Designing an antibody against a Microgenomates carrier domain

The target is a small, acidic carrier domain-containing protein from the Microgenomates group. The binder is an antibody Fv, with residues numbered sequentially along each chain. Nothing here has been made or assayed: all structures and binding effects are computed.

Target sequence: MDKKSQIIKRLAEHIGVEPEDIDEDDAFLTDLHMNPMEMSDFVHSLTSLDLDVSHLNLAEIETIADLLEALGAVELS

Starting antibody: VH: QVQLQQSGDDLVKPGASVKLSCKASGYTFTYHNIDWIKQRPGQGLEWIGRIYPGEGQTYYNEIFKGKATLTVDISSSTAYIQLSSLSSEDSAVYFCARLEYKKMAFDYWGQGTSVTVSS VL: DIQMTQSPASLSASVGETVTITCRTSGDIKGWLAWYQQKQGKSPQLLVYNANNLADGVPSRFSGSGSVTQYTLKISSLQPEDFGNYYCQHGFDSPLTFGGGTKVEIK

This is the structural model for those sequences.
Amino acid sequence: MDKKSQIIKRLAEHIGVEPEDIDEDDAFLTDLHMNPMEMSDFVHSLTSLDLDVSHLNLAEIETIADLLEALGAVELS
Amino acid sequence: QVQLQQSGDDLVKPGASVKLSCKASGYTFTYHNIDWIKQRPGQGLEWIGRIYPGEGQTYYNEIFKGKATLTVDISSSTAYIQLSSLSSEDSAVYFCARLEYKKMAFDYWGQGTSVTVSS
Amino acid sequence: DIQMTQSPASLSASVGETVTITCRTSGDIKGWLAWYQQKQGKSPQLLVYNANNLADGVPSRFSGSGSVTQYTLKISSLQPEDFGNYYCQHGFDSPLTFGGGTKVEIK
Repeated sequence: MDKKSQIIKRLAEHIGVEPEDIDEDDAFLTDLHMNPMEMSDFVHSLTSLDLDVSHLNLAEIETIADLLEALGAVELS
Repeated sequence: QVQLQQSGDDLVKPGASVKLSCKASGYTFTYHNIDWIKQRPGQGLEWIGRIYPGEGQTYYNEIFKGKATLTVDISSSTAYIQLSSLSSEDSAVYFCARLEYKKMAFDYWGQGTSVTVSS
Repeated sequence: DIQMTQSPASLSASVGETVTITCRTSGDIKGWLAWYQQKQGKSPQLLVYNANNLADGVPSRFSGSGSVTQYTLKISSLQPEDFGNYYCQHGFDSPLTFGGGTKVEIK
């Protein structure tokens, strides 16, 4: 399973949605209803996938696609 | 057909603990969160907290920290709430409800369990 | 905490009337508001989510509206099965809070 798929599966389990209901264009706040605390908790949970999240600027991350790009997950799979 | 089946009503003494169950069926347990809501007689609804069965993390309303403990058993698709150090203020109906995260609303509710704390 | 002020606390209405219930919030909840119906001795049932979306199976005589800090549930042409208690709930921030409720009684 590539890193992109692992991140999406982790997100699905974190917020309690079906994985197939997640769209990369979904916005964390407006489409997934994740408040800043829940967003921070999710991002920190990604360290269990050996992802370095310490350099992320969460203010610039609006969609799942933005997060994947910032983590380099689009190209590394 | 989504169903949340809660355990039967309890009569308990002050200072005791009680553990209530909420058995889920009709959906994938780990893809939906379970919240617990308190309703005292003649009063409104009060959110206790949420458990995420997929990863097991919990979030509590501050006023229920130390009072309520939320757990799950994935193999039986069952959520639990343990209430400790019971007092008369804990006498209420306790609901489990499924959170639909993309709606931020509770689309399915258990039937409720009445807990009565008597001296 | 976001406080939810629901009004009126109770109302009496006849079958066929139109009623309106209001929920005001102490801060902007970005439209993350739900409405529930609870009949005596029963669990709440979801009516509206995200301020204006009807839940599956809810009759079209129910409608939700509002934004920012003021939200409204409208029940057009009341039916006998609509009598009961109504609650609003925000999903914006922790803790989730509910309005104090509105009892809708038959006149």

The site spans helical and loop residues from target Lys9 to Glu38, where hydrophobic Ile15, Val17 and Leu32 lie among histidines and many acidic side chains. Each variant is built on the best design so far, the incumbent, and compared with it.

1. Heavy-chain Gly54Ala/Tyr59Phe adds a methyl group and removes a hydroxyl in CDR-H2. The starting antibody has no reliable placement on the target, so neither old residue has known partners. The pair is predicted to diminish binding and is dropped. The variant's placement is also uncertain, leaving no contacts to explain why.

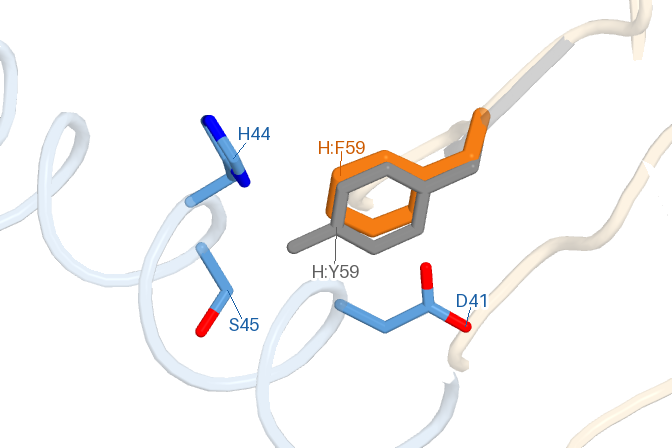
Heavy-chain Tyr59Phe near target Asp41, His44 and Ser45, with the old binder laid onto the new pose, the old side chain gray, the new one orange and target residues blue. In every panel, a dashed line is a polar contact in that particular model; a bond that most other predictions lack is treated as absent in the text.

2. Heavy-chain Met104Ile, in CDR-H3, comes with light-chain Asp93Asn, in CDR-L3; again the old contacts are unknown. Predicted binding diminishes, and the starting design stays. With still no dependable pose, neither substitution can be singled out.

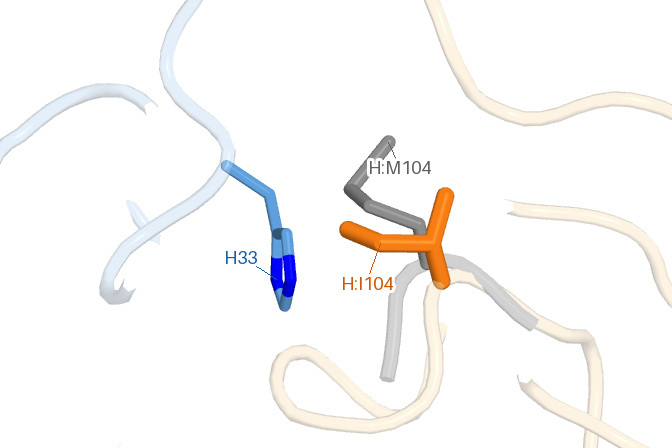
Heavy-chain Met104Ile beside target His33.

3. Heavy-chain Tyr101Ile replaces a CDR-H3 aromatic, whose partners are likewise unknown, with a branched aliphatic side chain. This is predicted to boost binding and becomes the incumbent. The antibody now has a credible pose, in which Ile101 rests against target Ile15 and Val17 and its backbone hydrogen-bonds to target His33. A compact, nonpolar side chain probably suits this hydrophobic patch better than a long phenol.

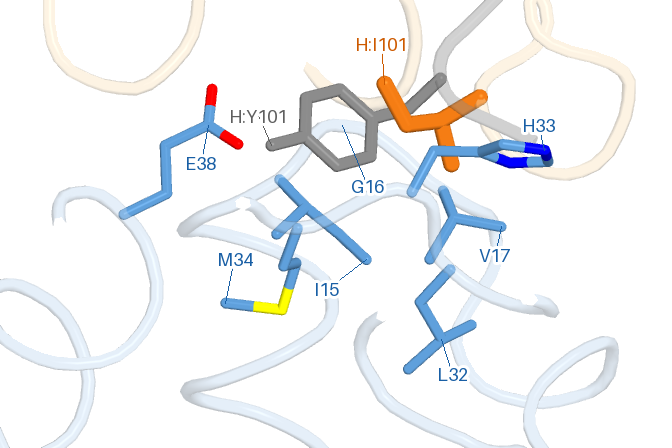
Heavy-chain Tyr101Ile with target residues including Ile15, Val17, Leu32 and His33.

4. Next is heavy-chain Tyr31Gln/Glu100Val. In CDR-H1, Tyr31 lies across target Glu13, Val17, Glu18 and Pro19, with a main-chain hydrogen bond to Val17, while Glu100 in CDR-H3 only grazes Val17. The variant is predicted to diminish binding sharply and is discarded. The pose becomes unreliable again. Losing the broad tyrosine ring is a plausible cause, though Glu100Val may contribute.

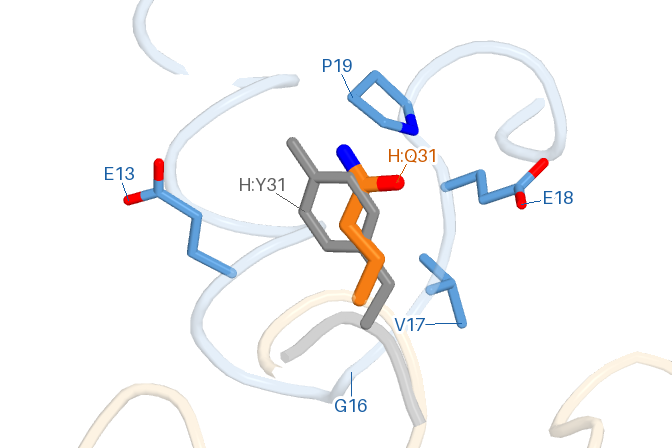
Heavy-chain Tyr31Gln near target Glu13, Gly16, Val17, Glu18 and Pro19.

5. Light-chain Lys30Arg swaps one positive residue for another in CDR-L1, where the lysine has no consistent target contact. Predicted binding is essentially unchanged, so the lysine stays. The arginine just brushes target Leu29, apparently too lightly to matter.

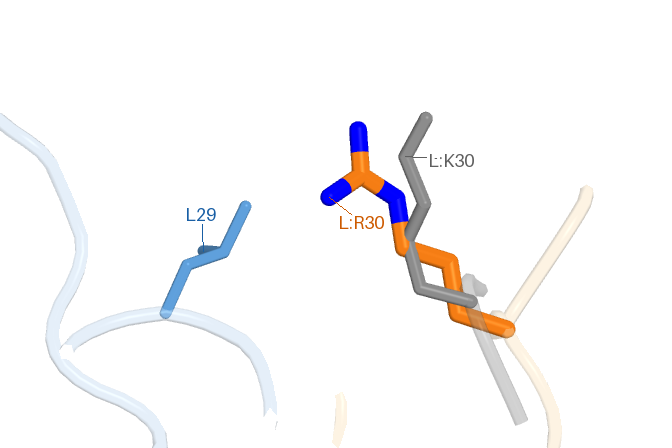
Light-chain Lys30Arg beside target Leu29.

6. Heavy-chain Glu55Ile is paired with light-chain Ser94Phe. Glu55, in CDR-H2, touches and hydrogen-bonds to target His14; Ser94, in CDR-L3, has no regular partner. Together they are predicted to boost binding greatly, and both are carried forward. Ile55 still leans on His14, without the hydrogen bond, and Phe94 skims target Glu38. Removing a negative charge next to an acidic target while keeping the packing may help, but the two effects cannot be separated.

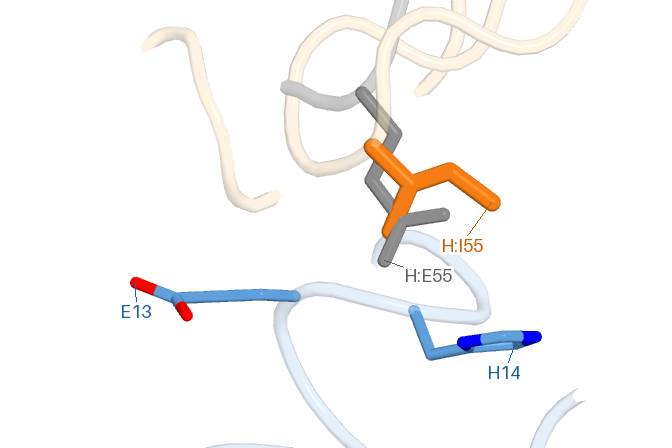
Heavy-chain Glu55Ile with target Glu13 and His14.

7. Heavy-chain Tyr31Val/Tyr52Arg replaces two aromatics. Tyr31 now covers target Ala12 as well as its earlier partners, and Tyr52, in CDR-H2, sits against target Ile15 and hydrogen-bonds to Glu38. Predicted binding diminishes steeply, and both tyrosines stay. Val31 reaches only target Val17 and Glu18, while Arg52 instead contacts target His14 and bonds to its backbone. Heavy-chain Asn33 loses its hydrogen bond to the target Ile15 backbone, and heavy-chain Ile55 and Lys102 lose their packing on target His14 and Val17, respectively. One or both rings probably help seat the surrounding loops.

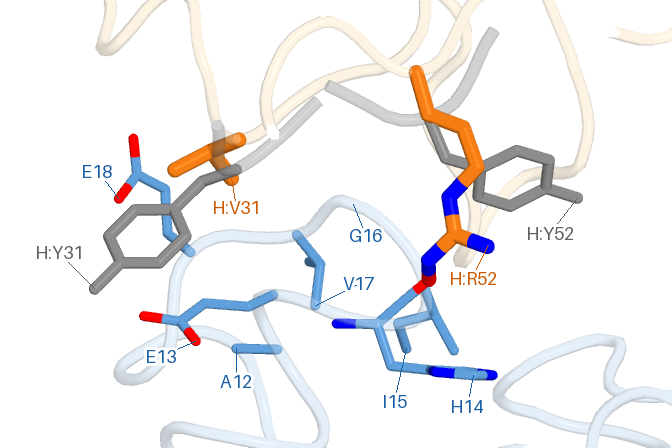
Heavy-chain Tyr31Val/Tyr52Arg with the target stretch from Ala12 to Glu18.

8. Heavy-chain Thr30Asn alters a CDR-H1 residue in glancing contact with target Ala12 and Glu13. It has no appreciable effect on predicted binding and is not kept. Asn30 only grazes Glu13, suggesting a position at the rim of the interface.

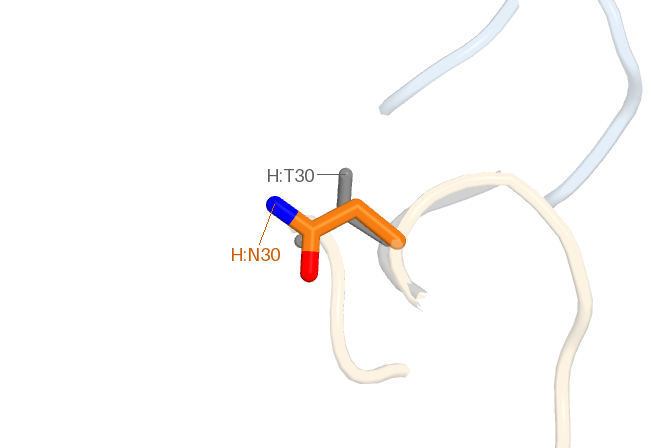
Heavy-chain Thr30Asn, with no target residue near enough to draw.

9. Heavy-chain Tyr59Thr joins light-chain Phe94Glu. Tyr59 lightly touches target Met37 and Asp41, and Phe94 does the same to target Glu38. The combination is predicted to boost binding and takes over as the incumbent. Neither new residue holds a steady target contact, and heavy-chain Tyr31 stops packing against target Val17, though their main-chain bond remains. The contacts do not explain the gain.

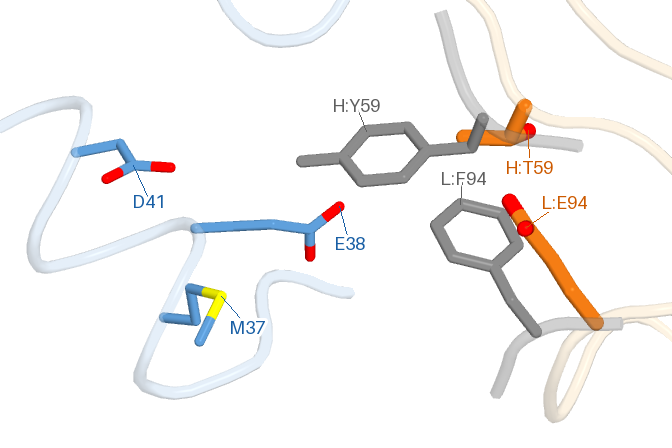
Heavy-chain Tyr59Thr and light-chain Phe94Glu near target Met37, Glu38 and Asp41.

10. Light-chain Phe92Tyr adds a hydroxyl to a CDR-L3 ring that has no lasting contact with the target. Predicted binding holds level, and the incumbent stands. The tyrosine finds no partner either.

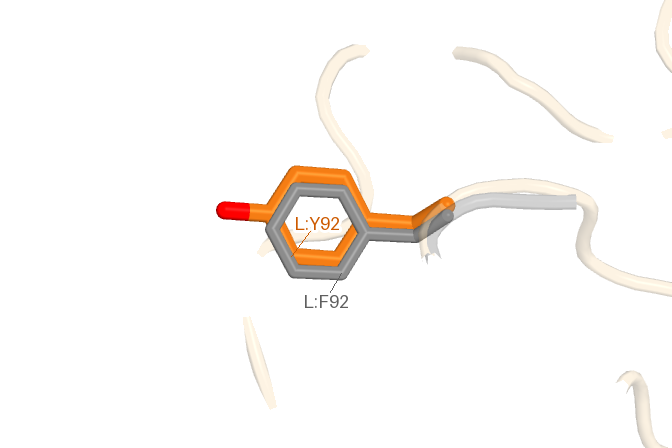
Light-chain Phe92Tyr, with no target residue close enough to show.

11. Heavy-chain Ile101Gly, together with light-chain Phe92Tyr, removes the side chain lying on target Ile15 and Val17 and again alters the uninvolved ring. This variant is predicted to diminish binding and is set aside. Gly101 makes a main-chain hydrogen bond to target Gly16, and Tyr92 remains unengaged. Heavy-chain His32 gains contact with target Gly16 and Val17, and heavy-chain Ile55 with target Glu13, but the heavy-chain Asn33 bond to target Ile15 disappears. Since Phe92Tyr alone is neutral, the glycine is the likely cause.

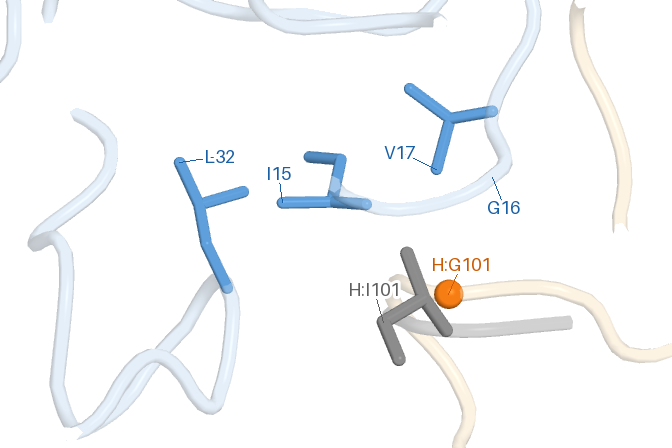
Heavy-chain Ile101Gly with target Ile15, Gly16, Val17 and Leu32.

12. Heavy-chain His32Arg/Ile101Tyr changes the CDR-H1 histidine that touches and hydrogen-bonds to target Glu18, and returns tyrosine to the Ile15 and Val17 patch. Binding is predicted to diminish, so neither is adopted. Arg32 merely brushes target Gly16, Glu18 and Asp21. Tyr101 contacts target Ile15, Val17, Leu32 and His33 and bonds to the Leu32 backbone, yet heavy-chain Lys102 loses target Val17. The larger ring may crowd its neighbor, consistent with variant 3, although the lost histidine bond could also be responsible.

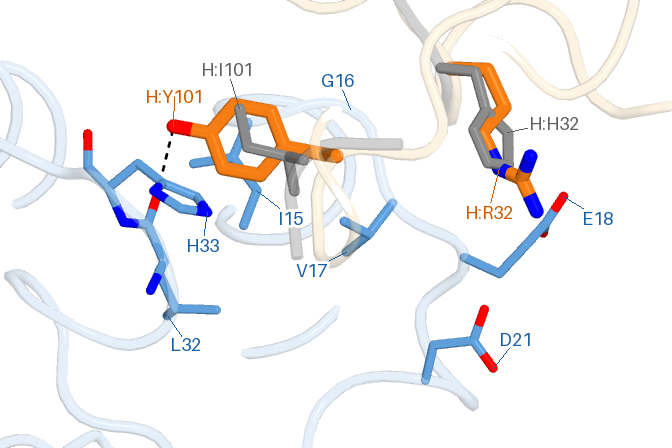
Heavy-chain His32Arg/Ile101Tyr with target residues including Ile15, Val17, Glu18, Leu32 and His33.

13. Heavy-chain Ile101Gly now appears alone, again removing the side chain that meets target Ile15 and Val17. It is predicted to diminish binding, and isoleucine stays. The main-chain bond to target Gly16 returns, and the heavy-chain Asn33 bond is again lost. Heavy-chain His32 and Ile55 pick up target Gly16 and Glu13, respectively, and light-chain Trp32 reaches target Leu29. These scattered gains apparently cannot replace a filled hydrophobic patch.

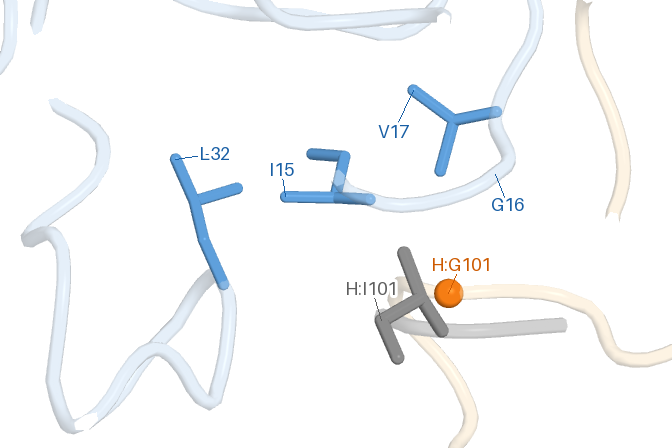
Heavy-chain Ile101Gly on its own, with target Ile15, Gly16, Val17 and Leu32.

14. Heavy-chain Met104Ile, this time by itself, changes a residue resting on target His33. Predicted binding stays about the same, and methionine is retained. Isoleucine makes the same contact, so either nonpolar shape seems adequate.

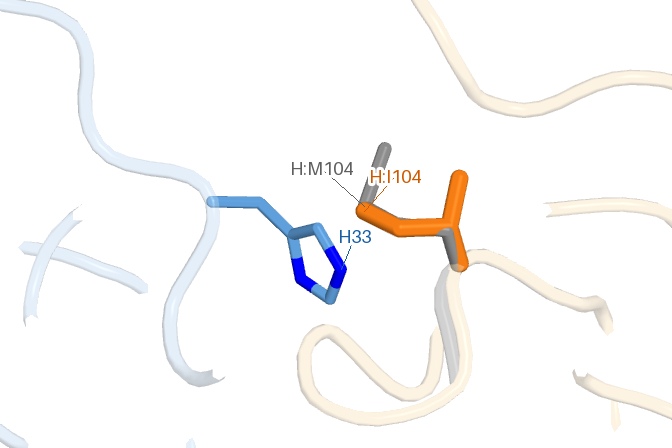
Heavy-chain Met104Ile against target His33.

15. In heavy-chain Tyr27Pro/Met104Leu, the old CDR-H1 tyrosine grazes target Glu18 and the methionine lies on target His33. The pair is predicted to diminish binding and is not kept. Pro27 presses against Glu18, Leu104 keeps His33, and contact with target Val17 is regained by heavy-chain Tyr31 but lost by heavy-chain Lys102. Proline may distort CDR-H1, but neither substitution is tested alone.

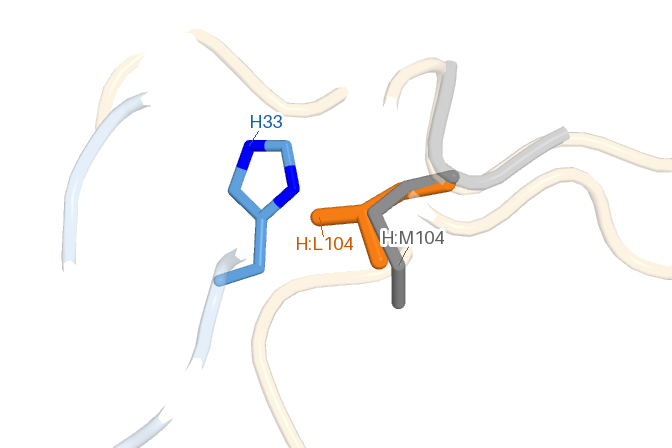
Heavy-chain Met104Leu beside target His33.

The best design overall is variant 9, carrying heavy-chain Glu55Ile/Tyr59Thr/Tyr101Ile and light-chain Ser94Glu. It is predicted to bind far better than the start, with moderate confidence in the modelled interface.

Final antibody: VH: QVQLQQSGDDLVKPGASVKLSCKASGYTFTYHNIDWIKQRPGQGLEWIGRIYPGIGQTTYNEIFKGKATLTVDISSSTAYIQLSSLSSEDSAVYFCARLEIKKMAFDYWGQGTSVTVSS VL: DIQMTQSPASLSASVGETVTITCRTSGDIKGWLAWYQQKQGKSPQLLVYNANNLADGVPSRFSGSGSVTQYTLKISSLQPEDFGNYYCQHGFDEPLTFGGGTKVEIK

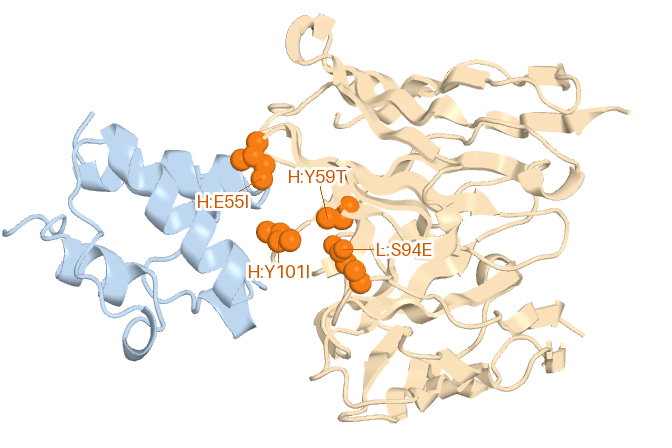
The final complex, with the target pale blue, the binder pale orange and side chains that differ from the start as orange spheres.

The predictions favor a binder centered on target Ile15 and Val17. The clearest preference is at heavy-chain position 101, where a medium-sized hydrophobe outperforms both glycine and tyrosine. In the heavy chain, they also favor keeping Tyr31 spread over target Ala12, Glu13, Glu18 and Pro19, His32 bonded to Glu18, Tyr52 in place and nonpolar Ile55 on His14, although those positions change only in pairs.

Other contacts are never varied but appear in the best model. Heavy-chain Asn33 bonds to the target Ile15 backbone, and heavy-chain Lys102 lies on target Val17 and Leu32, bonds to the Asp21 backbone and forms a salt bridge with Asp26. Light-chain Trp32 covers target His33, alongside methionine or isoleucine at heavy-chain 104. Heavy-chain Glu100 remains close to the like-charged target Asp21, a possible liability.

Conservative swaps at the rim make little predicted difference. What the predictions discourage is emptying or overfilling position 101, shrinking heavy-chain Tyr31, and any change that pulls Asn33 or Lys102 away from the central patch, even when it adds contacts elsewhere.